# Designing a nanobody against PqqD

Target, bacterial coenzyme PQQ synthesis protein D (PqqD): MRPKRNPEVVWRVEEGMRELVWDRARKGEEYEDLAVLTLMIQGAIHQLNLVGAEVWTRINGINTAEKIAREVAALFETDPEEMERDVAQFLRDLGEKGWVILGASDASQGARWTTS

Starting nanobody: EVQVVESGGGLVQPGGSLRLSCAASGFTFDDDPYGYGWYRQAPGNQHERVAIIYRDGITEYPDSVKGRFTISRDNAKNTGYLQMNSLKSEDTAVYYCATGQSMGRIMRLYYWGQGTQVTVSS

Predicted starting complex, target first:
Amino acid sequence: MRPKRNPEVVWRVEEGMRELVWDRARKGEEYEDLAVLTLMIQGAIHQLNLVGAEVWTRINGINTAEKIAREVAALFETDPEEMERDVAQFLRDLGEKGWVILGASDASQGARWTTS
Amino acid sequence: EVQVVESGGGLVQPGGSLRLSCAASGFTFDDDPYGYGWYRQAPGNQHERVAIIYRDGITEYPDSVKGRFTISRDNAKNTGYLQMNSLKSEDTAVYYCATGQSMGRIMRLYYWGQGTQVTVSS
Repeated sequence: MRPKRNPEVVWRVEEGMRELVWDRARKGEEYEDLAVLTLMIQGAIHQLNLVGAEVWTRINGINTAEKIAREVAALFETDPEEMERDVAQFLRDLGEKGWVILGASDASQGARWTTS
Repeated sequence: EVQVVESGGGLVQPGGSLRLSCAASGFTFDDDPYGYGWYRQAPGNQHERVAIIYRDGITEYPDSVKGRFTISRDNAKNTGYLQMNSLKSEDTAVYYCATGQSMGRIMRLYYWGQGTQVTVSS
């Protein structure tokens, strides 16, 4: 499965915030509650923290969910199996909101993808 | 559905005070593993965070409002507050509250309200 961002969702990385929040992360400071990416859909504003932003920007219709999870787990030095579960939940929730398109051939799929 | 609604904005003279409210629905503040914050946007500017309170109660403020603004929450009422004192014309903006939802262990999604206008002018 190669998820794709819904093109109707307008988004941007907040200028300077990604670098700032990465600097806090490298220093061992709390960073998880700091927003770095803003989404706008149907006039409503939403935001993602650093980890969510790194996943979101990789949702391009080319990357598999497994590839996204492996790259982000490596980036944050976290357990890959936990990241796969987190990314799966993230994609499912955003798919239900209509912010991510999981695939046209997946009309009967309400289930998790298979890992190798 | 997760929603927040801001209220309490208005017109106030410099040196005055306002108390903004953030009423939450579709979640509770004490069920959320991370905090909530207040943001503002003046015409022509990007959004600026003016206060955050973390789940553990720690607060952060930028220097522009530190000592003048106080963020709080009342979990029993499922409502957050921003007390704004010693207001200046530079504080004129639309104020938004934003609250987070966990999307897995370490991913966070923040929902914003529609905003409440604060105007500080003589």

Residues are numbered sequentially along each chain, not by an antibody scheme. The site on the target combined an acidic loop (E30, E32, D33), a strand (I45 to L48), and helices bearing both nonpolar residues (V51, V55, F90) and acidic ones (E82, D86). The binder's CDR3 lay across these surfaces, with R108, Y110 and framework residue W112 pairing backbone to backbone with target N49, Q47 and I45, respectively. From CDR2, binder Y54 rested against target D33, and binder E60 formed a salt bridge with target R24.

Every structure here, and every gain, loss or lack of change, was estimated by computation rather than measured. Each round made one mutation in the running best, initially the starting nanobody.

## 1. M107Y

The CDR3 mutation M107Y ranked lower than the starting design. The methionine had nestled among target V51, G52, V55, D86, V87 and F90, a largely nonpolar pocket between helices. The tyrosine variant could not be placed reliably, so its contacts were unknown. A rigid ring with a polar tip probably fitted this space less well than a flexible chain.

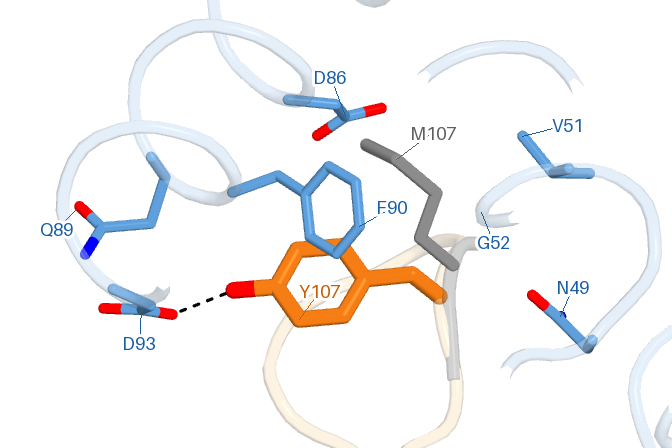
M107Y, with the old side chain in gray, the new one in orange, and target residues including V51, G52, D86 and F90 in blue. Only one of the repeated predictions is pictured each time, with dashes for its possible hydrogen bonds; the text goes by what most predictions agree on, which may be fewer bonds.

## 2. L109I

Predicted affinity fell with L109I, also in CDR3. The leucine had lain against target L48, K97 and W99, whereas the variant had no dependable pose. Isoleucine is just as large but branches nearer the backbone, which suggests that shape mattered here as well as hydrophobicity.

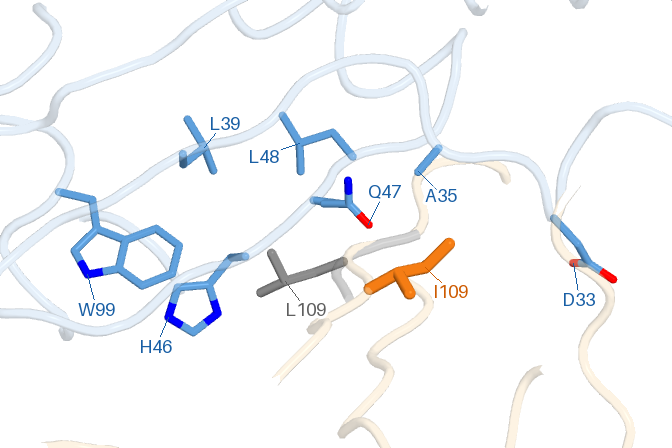
L109I beside target residues including H46, Q47, L48 and W99.

## 3. G104K

With G104K, predicted binding was much weaker. This CDR3 glycine had only grazed target D86 and Q89, and the variant's placement was uncertain, so the contacts explained little. The loop may have needed a backbone conformation that favors glycine, or lacked room for a long side chain.

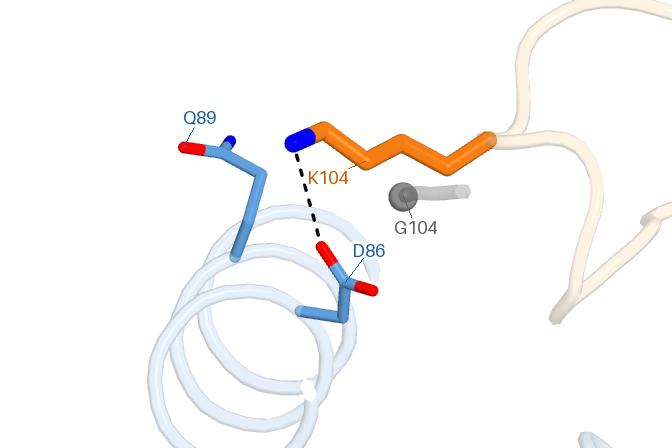
G104K with target D86 and Q89.

## 4. M107G

M107G lowered predicted affinity. It removed the side chain that had filled the space between target V51, V55, V87 and F90, and no trustworthy pose emerged. Glycine would be expected to leave that pocket empty and make CDR3 more flexible.

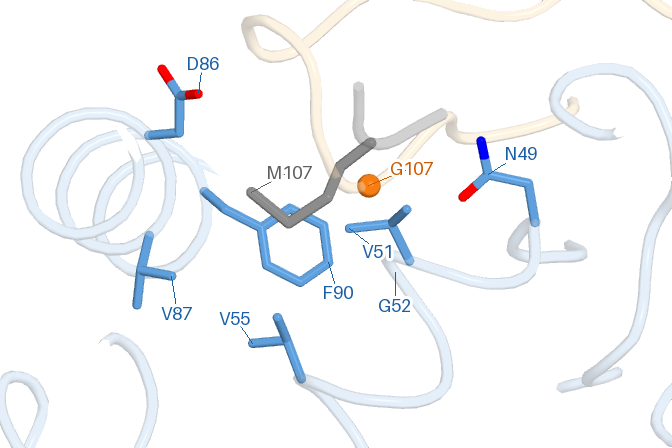
M107G among target residues including V51, V55, V87 and F90.

## 5. M107H

The M107H variant ranked below the running best, still the starting design. A polar ring replaced methionine's nonpolar chain at the pocket around target V51 and F90, and the binding geometry was left unresolved. Together, tyrosine, glycine and histidine suggested that the pocket preferred a side chain that was at once long, pliable and hydrophobic.

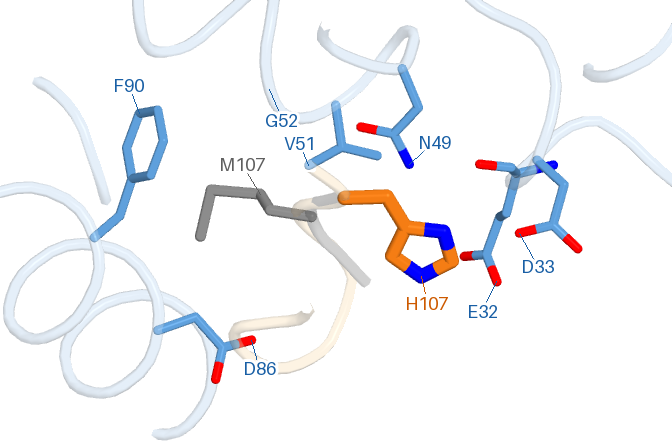
M107H near target residues including N49, V51, G52, D86 and F90.

## 6. Y110H

Predicted binding was weaker after Y110H in CDR3. The tyrosine had hydrogen-bonded to the backbone of target E32 and D33 while lying against D33, A35, Q47 and N49. No reliable complex was obtained with histidine, whose shorter side chain may have struggled to span the distance from the target's strand to its acidic loop.

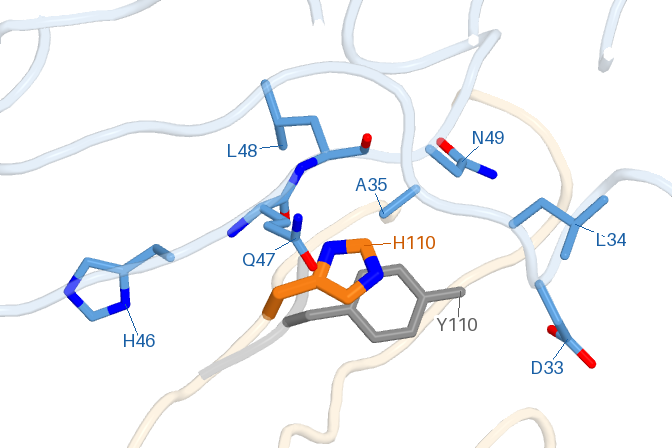
Y110H, laid onto the earlier design's pose, with target residues including D33, A35, Q47 and N49.

## 7. R105S

Predicted affinity rose sharply with R105S, which became the running best. The CDR3 arginine had formed a salt bridge with target E82 and leaned on D86. Serine instead hydrogen-bonded to both acids and kept the backbone hydrogen bond to target D86.

A short hydroxyl side chain may have suited this spacing better, with less flexibility to give up on binding. An acidic patch thus did not automatically call for a positive charge.

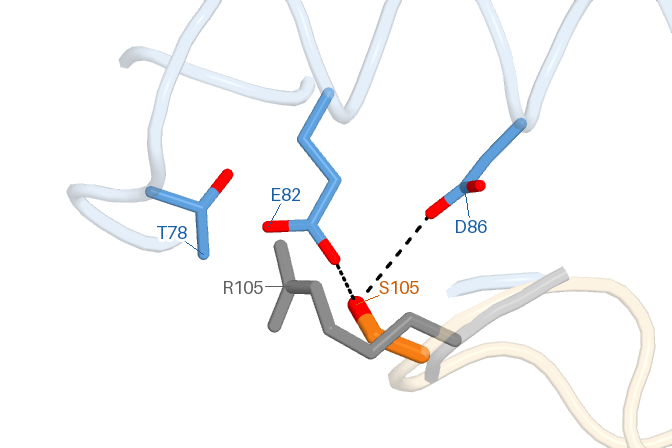
R105S with target T78, E82 and D86.

## 8. R108L

R108L, made in the design carrying R105S, ranked far lower. This CDR3 arginine had formed a salt bridge with target E32 and lain against N49, to which its backbone also hydrogen-bonded. The variant's pose was too uncertain to interpret, but leucine could not have supplied the charge pairing, a plausible part of the loss.

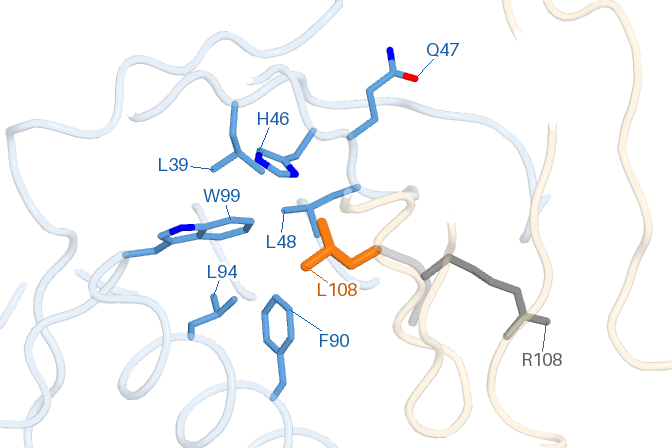
R108L with target residues including L48, F90, L94 and W99.

## 9. S102R

S102R strengthened predicted binding and was carried forward alongside R105S. Neither serine nor arginine at this CDR3 position made a persistent contact with the target, so direct interactions did not explain the gain. Added positive charge may have helped through longer-range attraction to the acidic site.

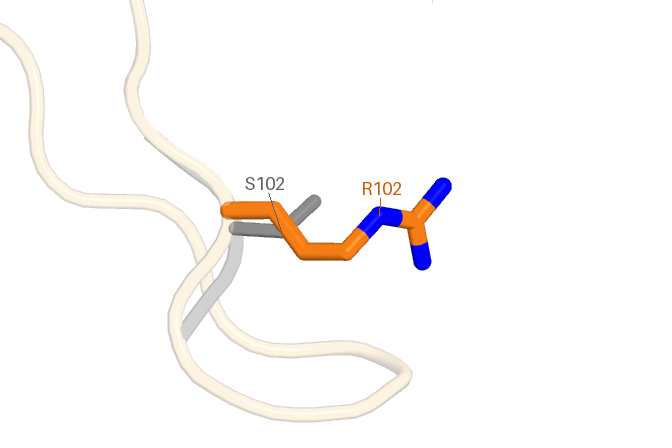
S102R, with no target residue near enough to be drawn.

## 10. I106P

Predicted affinity fell steeply with I106P. The CDR3 isoleucine had touched target E32, V51 and M83 and made a backbone hydrogen bond to N49. Proline kept all of these except the E32 contact. Elsewhere, binder R55 in CDR2 lost its salt bridge with target E30, and binder S105 lost its backbone hydrogen bond to target D86.

New contacts, from binder M107 to target V87 and from binder Y110 to target E32 and N49, did not compensate. Proline restricts backbone geometry and may have strained the loop around it.

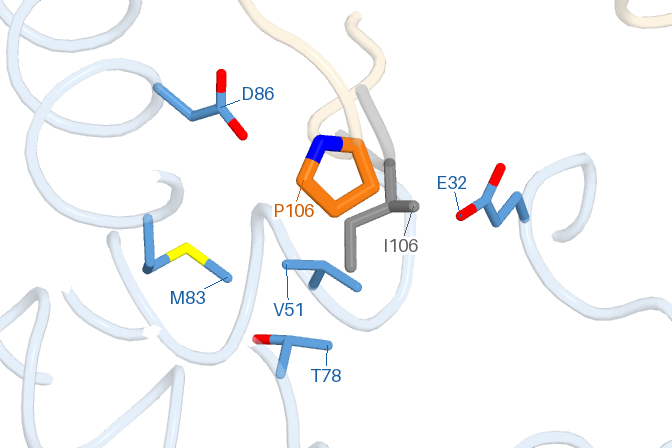
I106P beside target residues including E32, V51, M83 and D86.

## 11. R108L

R108L, now made with S102R present, again ranked far below the running best. In this background the arginine's salt bridge was with target D33. Leucine lost that pairing and the hydrogen bonds to N49, settling against target L48 and W99 as the pose shifted.

Binder R102 gained a salt bridge with target E32, and binder S105 a backbone hydrogen bond to target N49. However, binder Y54 let go of target R24 and L34, and binder R55 lost its salt bridge with target E30. The nonpolar side chain appeared to favor a different seating, at the expense of CDR2.

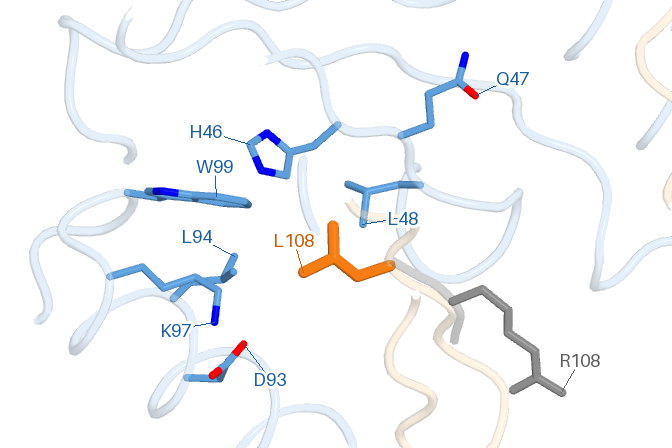
R108L with target residues including L48, L94, K97 and W99.

## 12. I106R

I106R left predicted affinity about the same and was not kept. Arginine preserved the contact with target V51 and the backbone hydrogen bond to N49. It touched target T78 instead of M83, hydrogen-bonded to Y31 and formed a salt bridge with E32.

Binder G35 also gained a backbone hydrogen bond to target D33, but binder R55 lost its salt bridge with target E32. The two arginines may have competed for the same acid, making the new pairing an exchange with little net benefit.

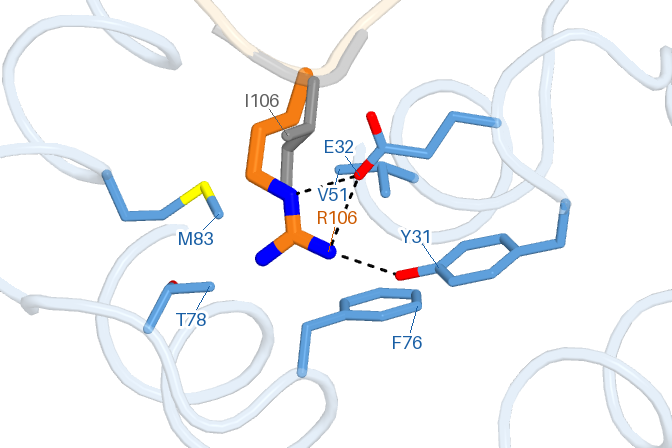
I106R among target residues including Y31, E32, V51 and T78.

## 13. R108M

Predicted binding became much weaker with R108M. Methionine gave up the arginine's bonds to target D33 and N49 and lay against L48, F90, L94 and W99 in a displaced pose. Binder R102 again paired with target E32, while binder R55 lost its salt bridges with target E30 and E32, and binder Y54 its hydrogen bond to target R24. As with leucine, new hydrophobic contacts seemed a poor trade for the original polar network.

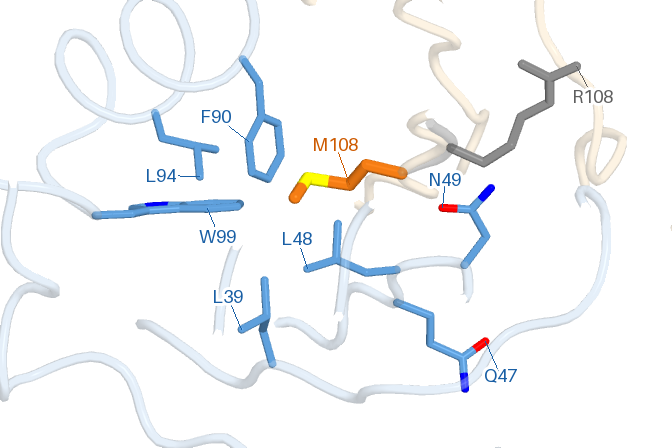
R108M with target residues including L48, F90, L94 and W99.

## 14. R108G

R108G ranked lower, though by less than the leucine and methionine variants. Glycine retained the backbone hydrogen bonds with target N49 but lost the side-chain contact there and the salt bridge with D33. Binder Y34 and M107 picked up contacts with target E32 and V87, respectively.

The comparison suggested separate costs at this position: losing arginine's interactions was harmful in itself, and a hydrophobic replacement that favored another pose added to the harm.

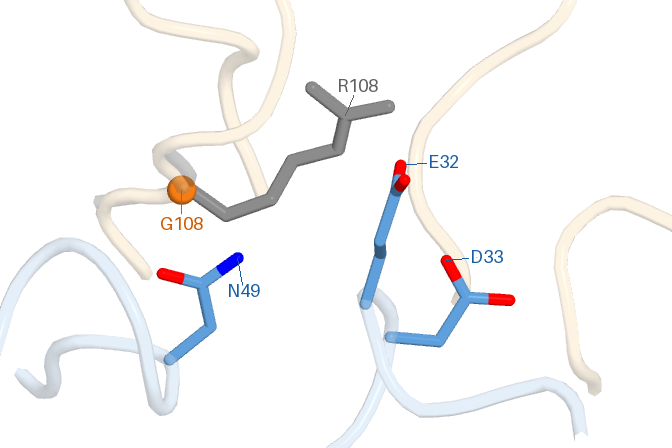
R108G beside target E32, D33 and N49.

## 15. Y110N

Y110N brought a large fall in predicted affinity. In the running best, the tyrosine had covered target D33, A35 and Q47 and hydrogen-bonded to the backbones of D33 and Q47. The variant could not be positioned with confidence. Asparagine lacks both the ring and the reach of tyrosine, and the milder loss with histidine was consistent with a smaller ring preserving some of the fit.

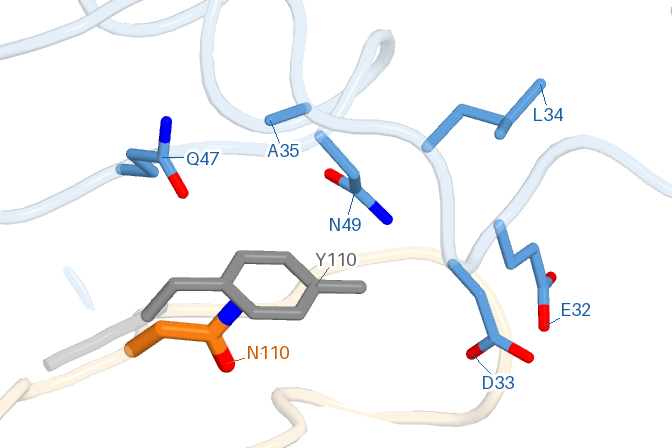
Y110N near target residues including D33, A35, Q47 and N49.

## 16. G35R

The CDR1 mutation G35R ranked far lower than the running best. Glycine had only brushed target D33, and arginine found no lasting partner on the target despite its opposite charge. Binder Y54 lost its hydrogen bond to target R24, and binder R55 no longer rested on target D33, although binder Y110 gained contacts with target E32 and N49. The bulky side chain may have disturbed the neighboring CDR2.

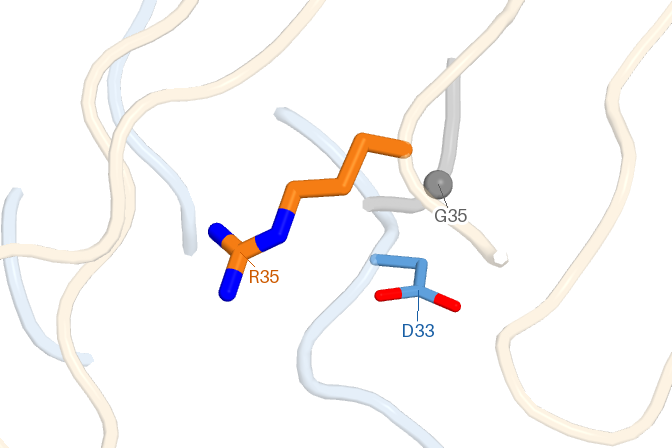
G35R with target D33.

## The resulting design

The best design overall carried R105S/S102R and ranked far higher than the starting nanobody. Its interface was predicted with moderate confidence.

Final sequence: EVQVVESGGGLVQPGGSLRLSCAASGFTFDDDPYGYGWYRQAPGNQHERVAIIYRDGITEYPDSVKGRFTISRDNAKNTGYLQMNSLKSEDTAVYYCATGQRMGSIMRLYYWGQGTQVTVSS

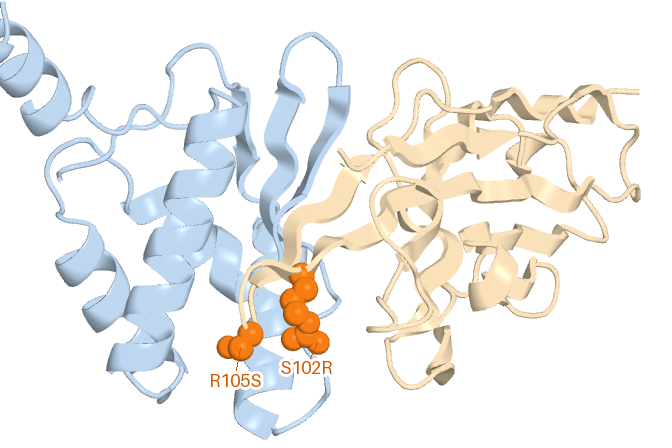
The whole final complex, with the target in pale blue, the binder in pale orange, and the side chains changed by R105S/S102R as orange spheres.

## What PqqD wanted from a binder

The predictions favored a binder whose R108, Y110 and W112 paired through the backbone with the target's strand and adjoining N49. Around that pairing, they favored flexible, hydrophobic methionine at binder position 107, leucine at 109 against target L48 and W99, and tyrosine at 110 reaching to the acidic loop. Binder M103, Y111 and W112 also contacted the target but were never varied.

The target's acidic patches had different preferences. E82 and D86 were better matched by a small hydrogen-bonding serine at binder position 105 than by arginine. The loop bearing E30, E32 and D33 paired with binder arginines R55 and R108, while binder Y54 and E60 held target R24, though the CDR2 residues were not tested by mutation. Arginine was also favored at binder position 102 without a lasting contact, and position 106 accepted isoleucine or arginine about equally.

The predictions argued against rings or glycine at binder position 107, isoleucine at 109, smaller polar residues at 110, proline at 106, and long basic side chains in place of G35 or G104. They also disfavored replacing binder R108, especially with a hydrophobic residue.